# Minibinder substitutions against a cis-CaaD-like tautomerase

The binder covered a largely helical surface of a tautomerase cis-CaaD-like domain-containing protein from Actinomycetes. There, the target's Val28, Tyr29, Val32, Ile82 and Tyr85 formed a hydrophobic patch, bordered by Arg81, Arg88 and loops carrying Pro74 and Asn124. The 93-residue minibinder met it mainly with helix 3, flanked by helices 2 and 4.

Target sequence: MPLWTIYHTPNVFSDNEKSELAKSITEVYVTVGLPRFYVVTVFKEIEPSDFYVGGEQTGTAVRIVVDHIARTLPDKAGRERITQYLGRVLAPHLDRAHVHWEFHIDETSEELWMINGLVPPPMNSEAEREWARTNQSSPYPAPV

Starting binder: SEERFDEVVERYEAVLERMREIMRARGDDNVRVIEKFINYVRAYRRDPDGDLEDVIDALSWYVWWLKQRFENDDVEDLVDELFELLRELEEAL

Computed backbone of the complex, before any changes:
């Protein structure tokens, strides 16, 4: 459900730093009741010759795309607050000297995703809560 | 003012406690989510640090997910009240 794709230049993250960031991202969603396995974080190291900021390949950079599946979109003020919140989650991991970091949030309809061949259950359904409890997908009766 | 802000946070916590009572009464395991949110608010109230914008950002995150989670639920009106209290927090800055 949340997919975080983290493009970065070499030497930005140690393996431990990647692990800690992925855990921080995961807890943000688990705290609000999502199954832990819904949260996918992917790190993609990019050769400096393939990573440009402002037309230049200088510096150390991180570019993140956050893909959310949501049924209700926030208004403009809510979008600003949600973006600030995720920025504060990221800052302890990314806000270092000489690191350019940037993210944005994309949203997709909940009807356009699949996990392990299953259509995921509606948010806060009995099936979703079971998936959260077991931390795995499983067949479930479709709600009427 | 900070005094006004803290008064609104207290009312925000009271709404969450009402939601927790309802979750407990109906055996709803969403009580765990509500309790985490209450714990965040109580931690702020015990030791308010200096960045009130951080508090509003965190509360906004929780409320938007609660809205999705409790769409068409009996507690949806309480979630809407939390949204109104967020606007009051903005005004109290």
């Amino acid at each position: 459900m949340p997919l975080w794709t983290i493009y970065h230049t070499p030497n930005v993250f140690s393996d431990n730093e990647k692990s800690e960031l992925a855990k921080s991202i995961t807890e943000v969603y688990v705290t609000v009741g999502l199954p832990r396995f819904y949260v996918v974080t992917v790190f993609k190291e990019i050769e400096p010759s393939d990573f440009y900021v402002g037309g230049e390949q200088t510096g150390t950079a991180v570019r993140i795309v956050v893909d959310h599946i949501a049924r209700t979109l926030p208004d403009k003020a809510g979008r600003e607050r949600i973006t600030q919140y995720l920025g504060r989650v990221l800052a302890p991991h990314l806000d270092r000297a000489h690191v350019h970091w940037e993210f944005h949030i994309d949203e997709t309809s909940e009807e356009l995703w699949m996990i392990n061949g299953l259509v995921p259950p509606p948010m806060n359904s009995e099936a979703e809560r079971e998936w959260a409890r077991t931390n795995q997908s499983s067949p479930y009766p479709a709600p009427v | 003012s900070e005094e006004r802000f803290d008064e609104v946070v207290e009312r925000y916590e009271a709404v969450l406690e009402r939601m927790r009572e309802i979750m407990r009464a109906r055996g709803d395991d969403n009580v765990r989510v509500i309790e985490k949110f209450i714990n965040y608010v109580r931690a702020y109230r015990r030791d308010p640090d200096g960045d009130l914008e951080d508090v509003i950002d965190a509360l906004s995150w929780y409320v938007w997910w609660l809205k999705q989670r409790f769409e068409n639920d009996d507690v949806e009106d309480l979630v809407d009240e939390l949204f109104e209290l967020l606007r009051e927090l903005e005004e109290a800055l």

All structures and effects described here were computed from models of the interface, not measured. Each round altered the parent sequence, the best design up to then, and was compared with it. Substitutions always refer to the binder.

## Round 1: A58E and R87T

With A58E and R87T, predicted affinity held about steady. Glu58 in helix 3 rested against target Tyr85 as alanine had, while position 87 in helix 4 made no lasting contact either way. Neither was kept.

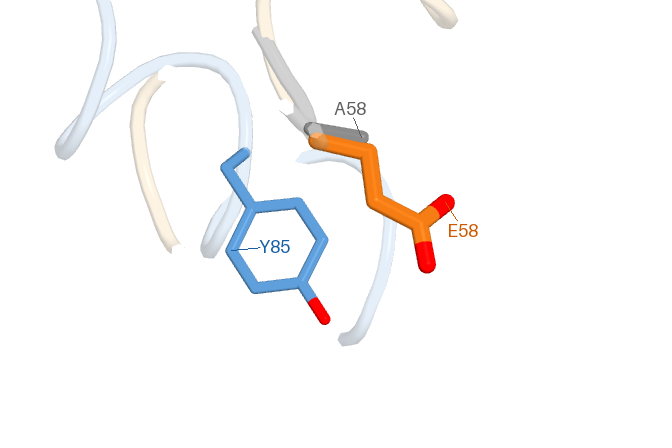
A58E beside target Tyr85, with the old side chain gray, the new one orange and target residues blue. Dashes in these pictures mark polar contacts in a single prediction; the description keeps to bonds found in a majority of the models.

## Round 2: N30F and S60P

The N30F/S60P form was predicted to grip far less tightly, and could not be placed reliably. Asn30 in helix 2 had hydrogen-bonded to target Asn124, and Ser60 had leaned on target Arg81. Phenylalanine cannot make that bond, and proline may have distorted helix 3.

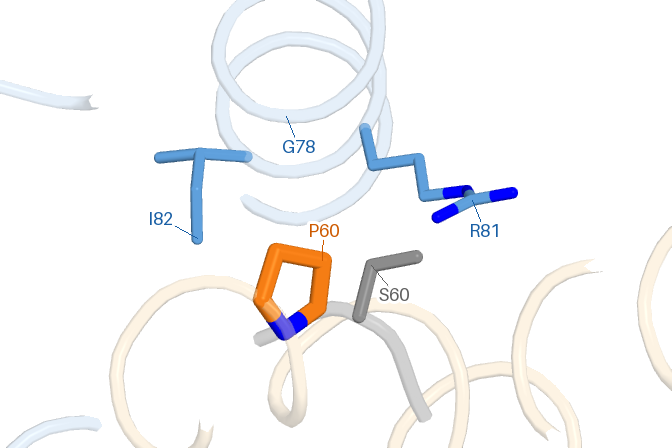
S60P near target Gly78, Arg81 and Ile82.

## Round 3: V33I and W64H

Variant V33I/W64H was modelled as roughly equivalent to the parent sequence and was not retained. Ile33 in helix 2 touched target Gly33 as well as Val32, and His64 in helix 3 kept tryptophan's contacts with target Pro74 and Ile82. Small gains and losses elsewhere may have cancelled.

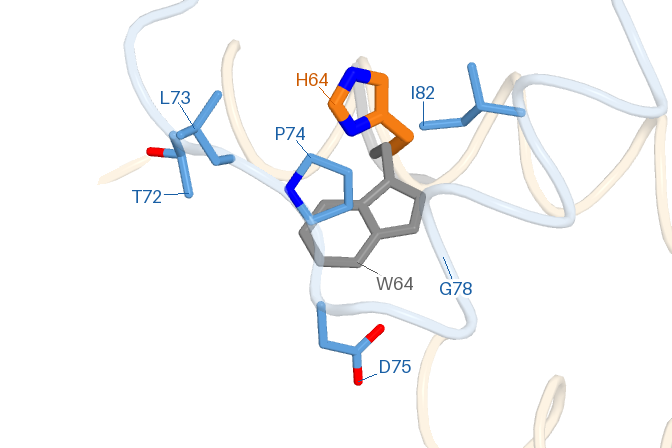
W64H among target Thr72, Leu73, Pro74 and Ile82.

## Round 4: D29V and N30Q

Once D29V and N30Q were in helix 2, expected affinity was far lower, with no dependable binding arrangement. Valine removed a negative charge near target Arg129, and the longer glutamine may have been ill-placed to bond with target Asn124.

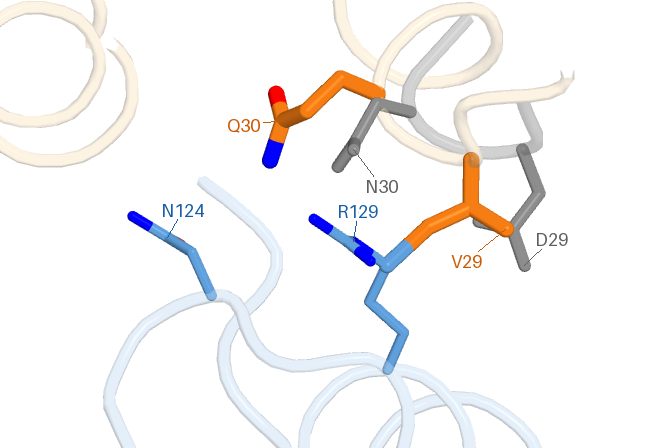
D29V and N30Q near target Arg129 and Asn124.

## Round 5: D57T and E90A

D57T with E90A appeared to impair predicted binding severely. Asp57 in helix 3 had formed salt bridges with target Arg81 and Arg88, and Glu90 in helix 4 with Arg81. Thr57 still met target Gln84 and Tyr85 and hydrogen-bonded to Arg88, but Ala90 hardly reached Arg81. Losing charge pairing was the likely cost.

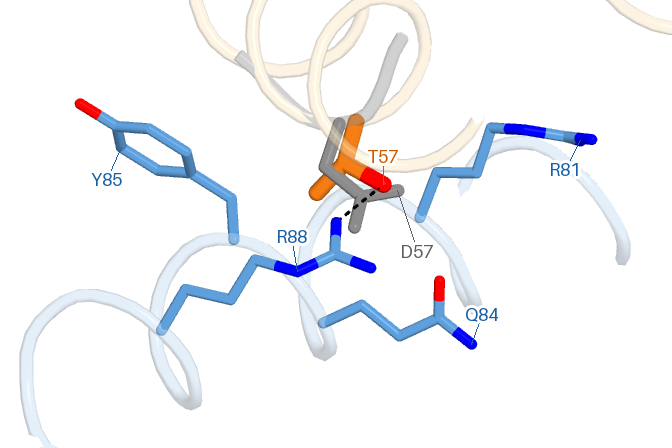
D57T among target Arg81, Gln84, Tyr85 and Arg88.

## Round 6: D29E and V33I

When the binder carried D29E and V33I, its predicted affinity rose. The longer Glu29 lay against target Arg129, which aspartate had only grazed, and Ile33 again extended from target Val32 to Gly33. Extra reach plausibly outweighed the lost contact between binder Lys36 and target Thr31. This became the parent sequence.

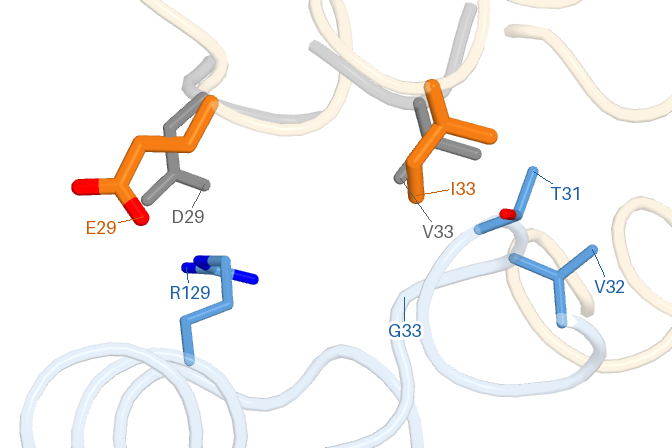
D29E and V33I with target Arg129, Val32 and Gly33.

## Round 7: E53M and L93S

The E53M/L93S form had a much weaker computed grip and no trustworthy position on the target. Methionine could not replace the salt bridge from Glu53, in helix 3, to target Arg81. The terminal Leu93 had only brushed that arginine, though it may have supported the binder's fold.

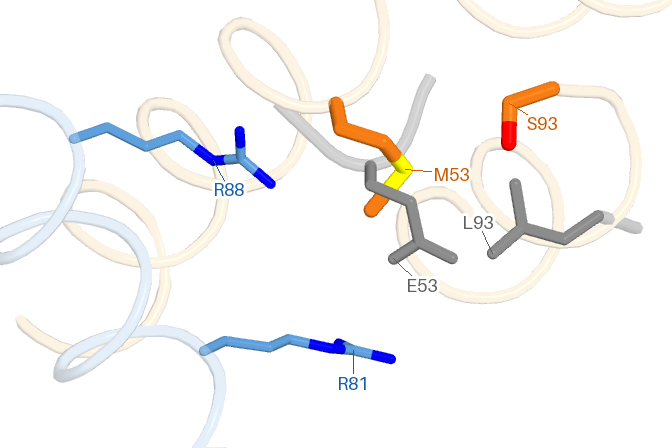
E53M and L93S near target Arg81 and Arg88.

## Round 8: E53N and Y62H

Variant E53N/Y62H behaved as an improved binder in the prediction and became the parent sequence. Asn53 hydrogen-bonded to target Arg81, suggesting that a neutral polar partner could serve here. His62 in helix 3 gave up tyrosine's contacts with target Thr31 and Val32, while binder Phe37 moved against Val32. Neither substitution could be credited alone.

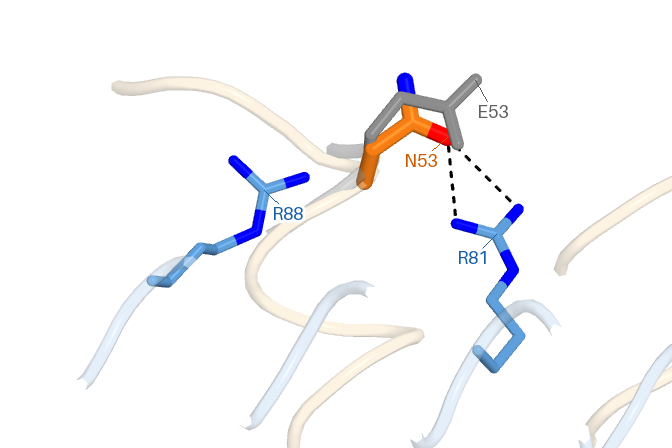
E53N beside target Arg81 and Arg88.

## Round 9: W61F and W65F

Once W61F and W65F were in helix 3, predicted affinity was lower. Phe61 stayed in the hydrophobic patch but lost tryptophan's hydrogen bond to the target's Val28 backbone and its contacts with His68 and Leu86. Phe65 no longer reached target Met1 or Met123. The smaller rings probably filled this surface less well.

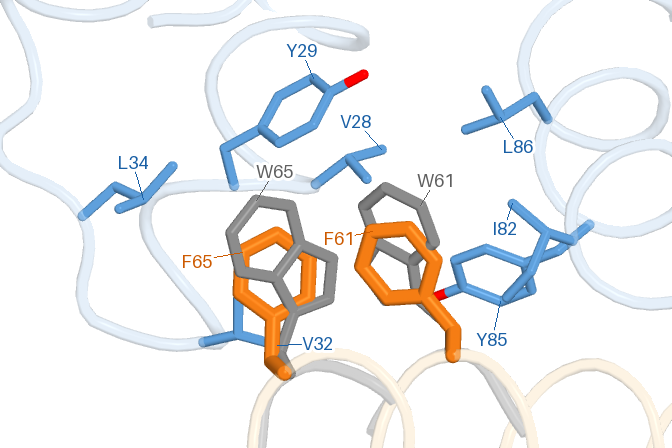
W61F and W65F against target Val28, Tyr29, Val32, Leu34, Ile82 and Tyr85.

## Round 10: A58E and W61F

A58E with W61F appeared to weaken modelled binding. Glu58 simply kept alanine's contact with target Tyr85, Phe61 again lacked the backbone hydrogen bond, and binder Glu29 parted from target Arg129. Since A58E had seemed harmless earlier, losing Trp61 was the likelier cause.

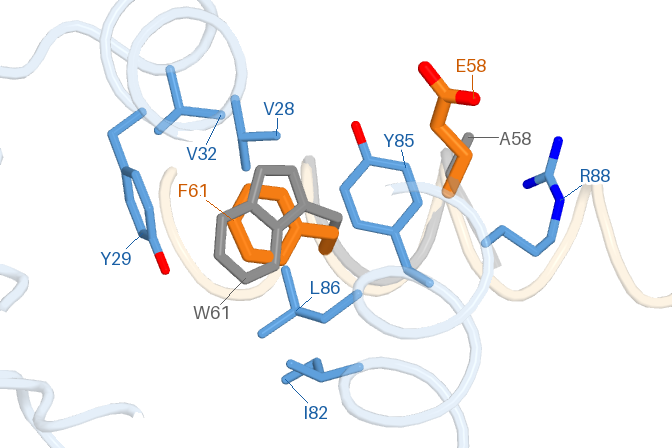
W61F and A58E near target Val28, Tyr29, Ile82, Tyr85 and Arg88.

## Round 11: A58E and W64H

With A58E and W64H, affinity was predicted to rise. Glu58 now added a salt bridge to target Arg88. His64 lost a hydrogen bond to the target's Thr72 backbone and contact with Pro74, but nestled against Thr72, Leu73 and Ile82, while binder Trp65 and Gln68 reached target Ala70. Both substitutions had appeared in neutral pairs, so their value seemed to depend on context. This became the parent sequence.

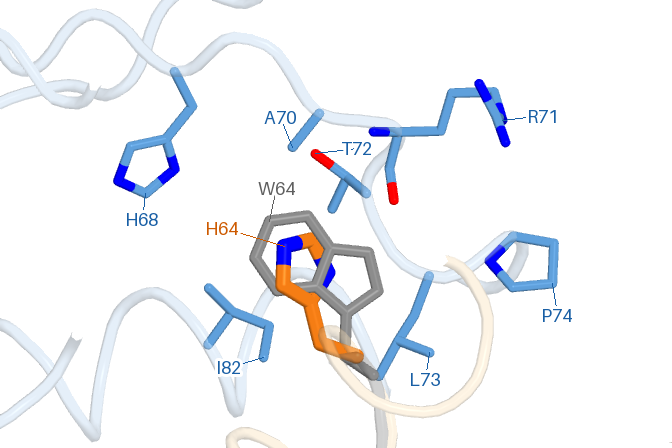
W64H beside target Ala70, Thr72, Leu73, Pro74 and Ile82.

## Round 12: N53Q and H64S

The N53Q/H64S form was expected to hold the target far less tightly, and its placement was uncertain. Glutamine may have disturbed Asn53's hydrogen bonding to target Arg81, while serine was probably too small to cover target Thr72, Leu73 and Ile82.

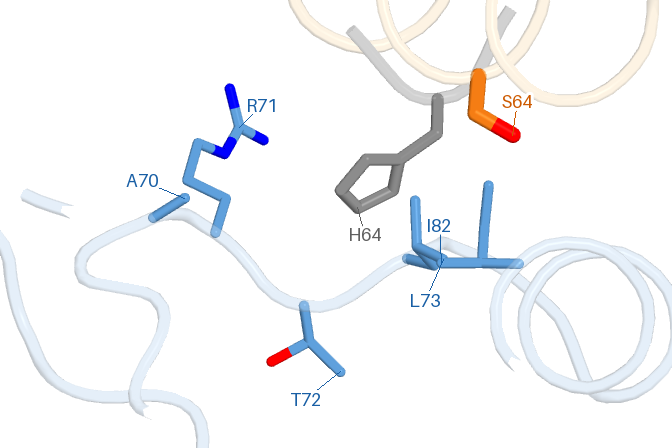
H64S near target Thr72, Leu73 and Ile82.

## Round 13: E58Q and E71D

Variant E58Q/E71D was computed to be a badly compromised binder. Neutral Gln58 lost the salt bridge to target Arg88 and scarcely met Tyr85. In the loop after helix 3, the shorter Asp71 lost its bridge to target Arg71. Binder Asn30's bond to target Asn124 also vanished, suggesting a wider shift.

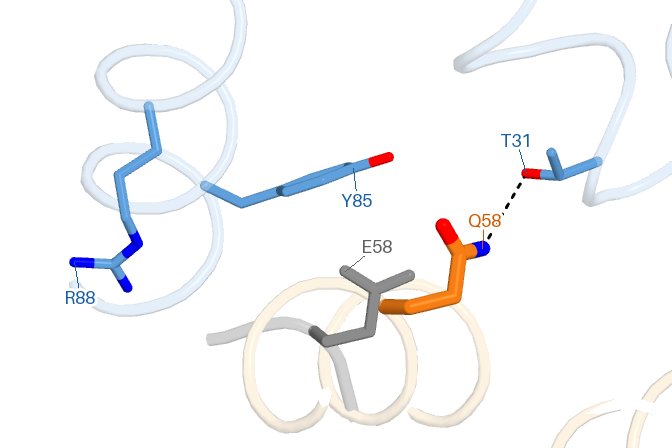
E58Q near target Thr31, Tyr85 and Arg88.

## Round 14: K36Q and E58I

Once K36Q and E58I were present, predicted affinity was far lower and no reliable complex emerged. Lys36 in helix 2 had only skimmed target Val30 and Thr31. Isoleucine could not pair with target Arg88, but neither could the earlier alanine, so its branched bulk may also have mattered.

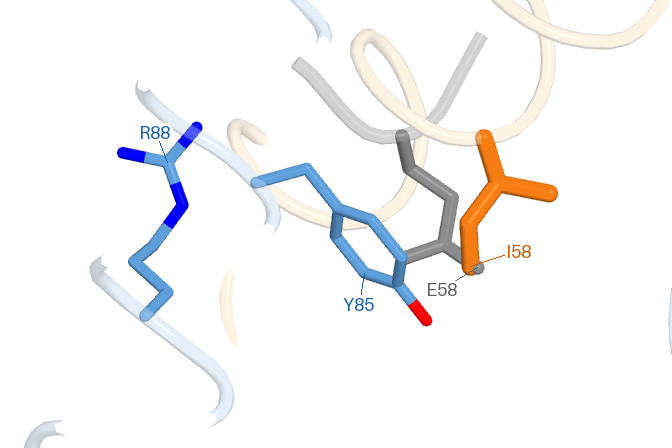
E58I near target Tyr85 and Arg88.

## Round 15: K36R and N53L

K36R with N53L appeared to reduce computed binding. Arg36 gained hydrogen bonds to the backbone of target Val30 and Thr31, but Leu53 lost those to target Arg81. A nonpolar group beside that arginine probably cost more than Arg36 offered.

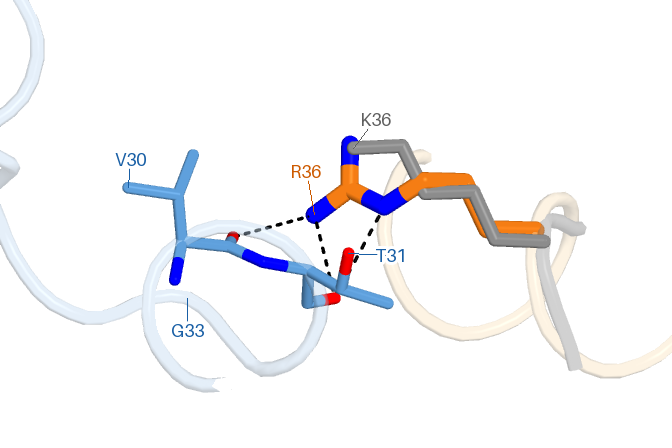
K36R beside target Val30, Thr31 and Gly33.

## Round 16: R69Q and D73N

When the binder carried R69Q and D73N, predicted affinity fell sharply. Arg69 in helix 3 had engaged target Gly33, Met123 and Asn124 and formed a salt bridge with Glu128. Gln69 managed only Met123 and a hydrogen bond to the target's Val32 backbone. Loop position 73 remained marginal to target Asn124, pointing to the arginine as the likelier loss.

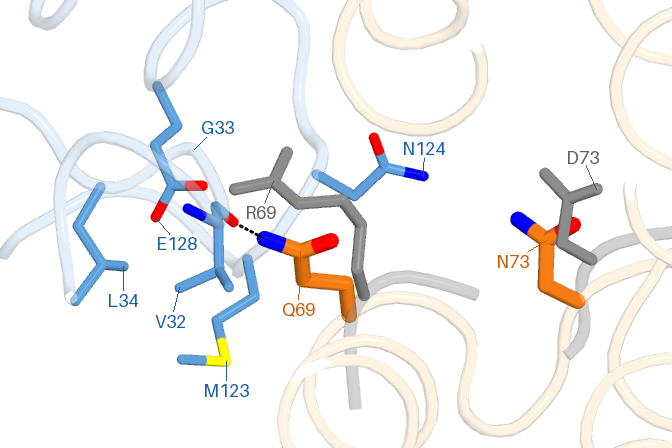
R69Q and D73N near target Val32, Gly33, Met123, Asn124 and Glu128.

## The resulting design

The best design came from round 11 and carried D29E, V33I, E53N, A58E, Y62H and W64H. Its interface was modelled with confidence, and its predicted binding was far better than the starting binder's.

Final binder: SEERFDEVVERYEAVLERMREIMRARGDENVRIIEKFINYVRAYRRDPDGDLNDVIDELSWHVHWLKQRFENDDVEDLVDELFELLRELEEAL

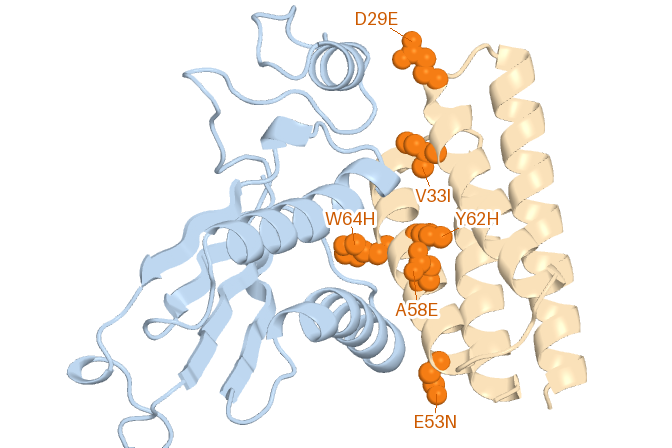
The final complex, with the target pale blue, the binder pale orange and substituted side chains as orange spheres.

## What the predictions favored

Because substitutions came in pairs, individual preferences remained inferences. The predictions favored large aromatic residues over the target's hydrophobic patch: binder Trp61, with its backbone hydrogen bond, and Trp65 beside it. Ile33 suited target Val32, and position 64 accepted histidine or tryptophan against target Ile82.

Around that core, the models favored acidic partners for the target's arginines: binder Asp57 and Glu90 for Arg81, Asp54 and Glu58 for Arg88, Glu71 for Arg71, and Glu29 near Arg129. Position 53 suited asparagine or glutamate facing target Arg81. Binder Asn30 and Arg69 held target Asn124, with Arg69 also pairing with Glu128.

The predictions argued against shrinking Trp61, placing serine at 64 or proline within helix 3, using nonpolar residues at 53, replacing Asn30 or Arg69, and removing or shortening the acids that paired with the target's arginines.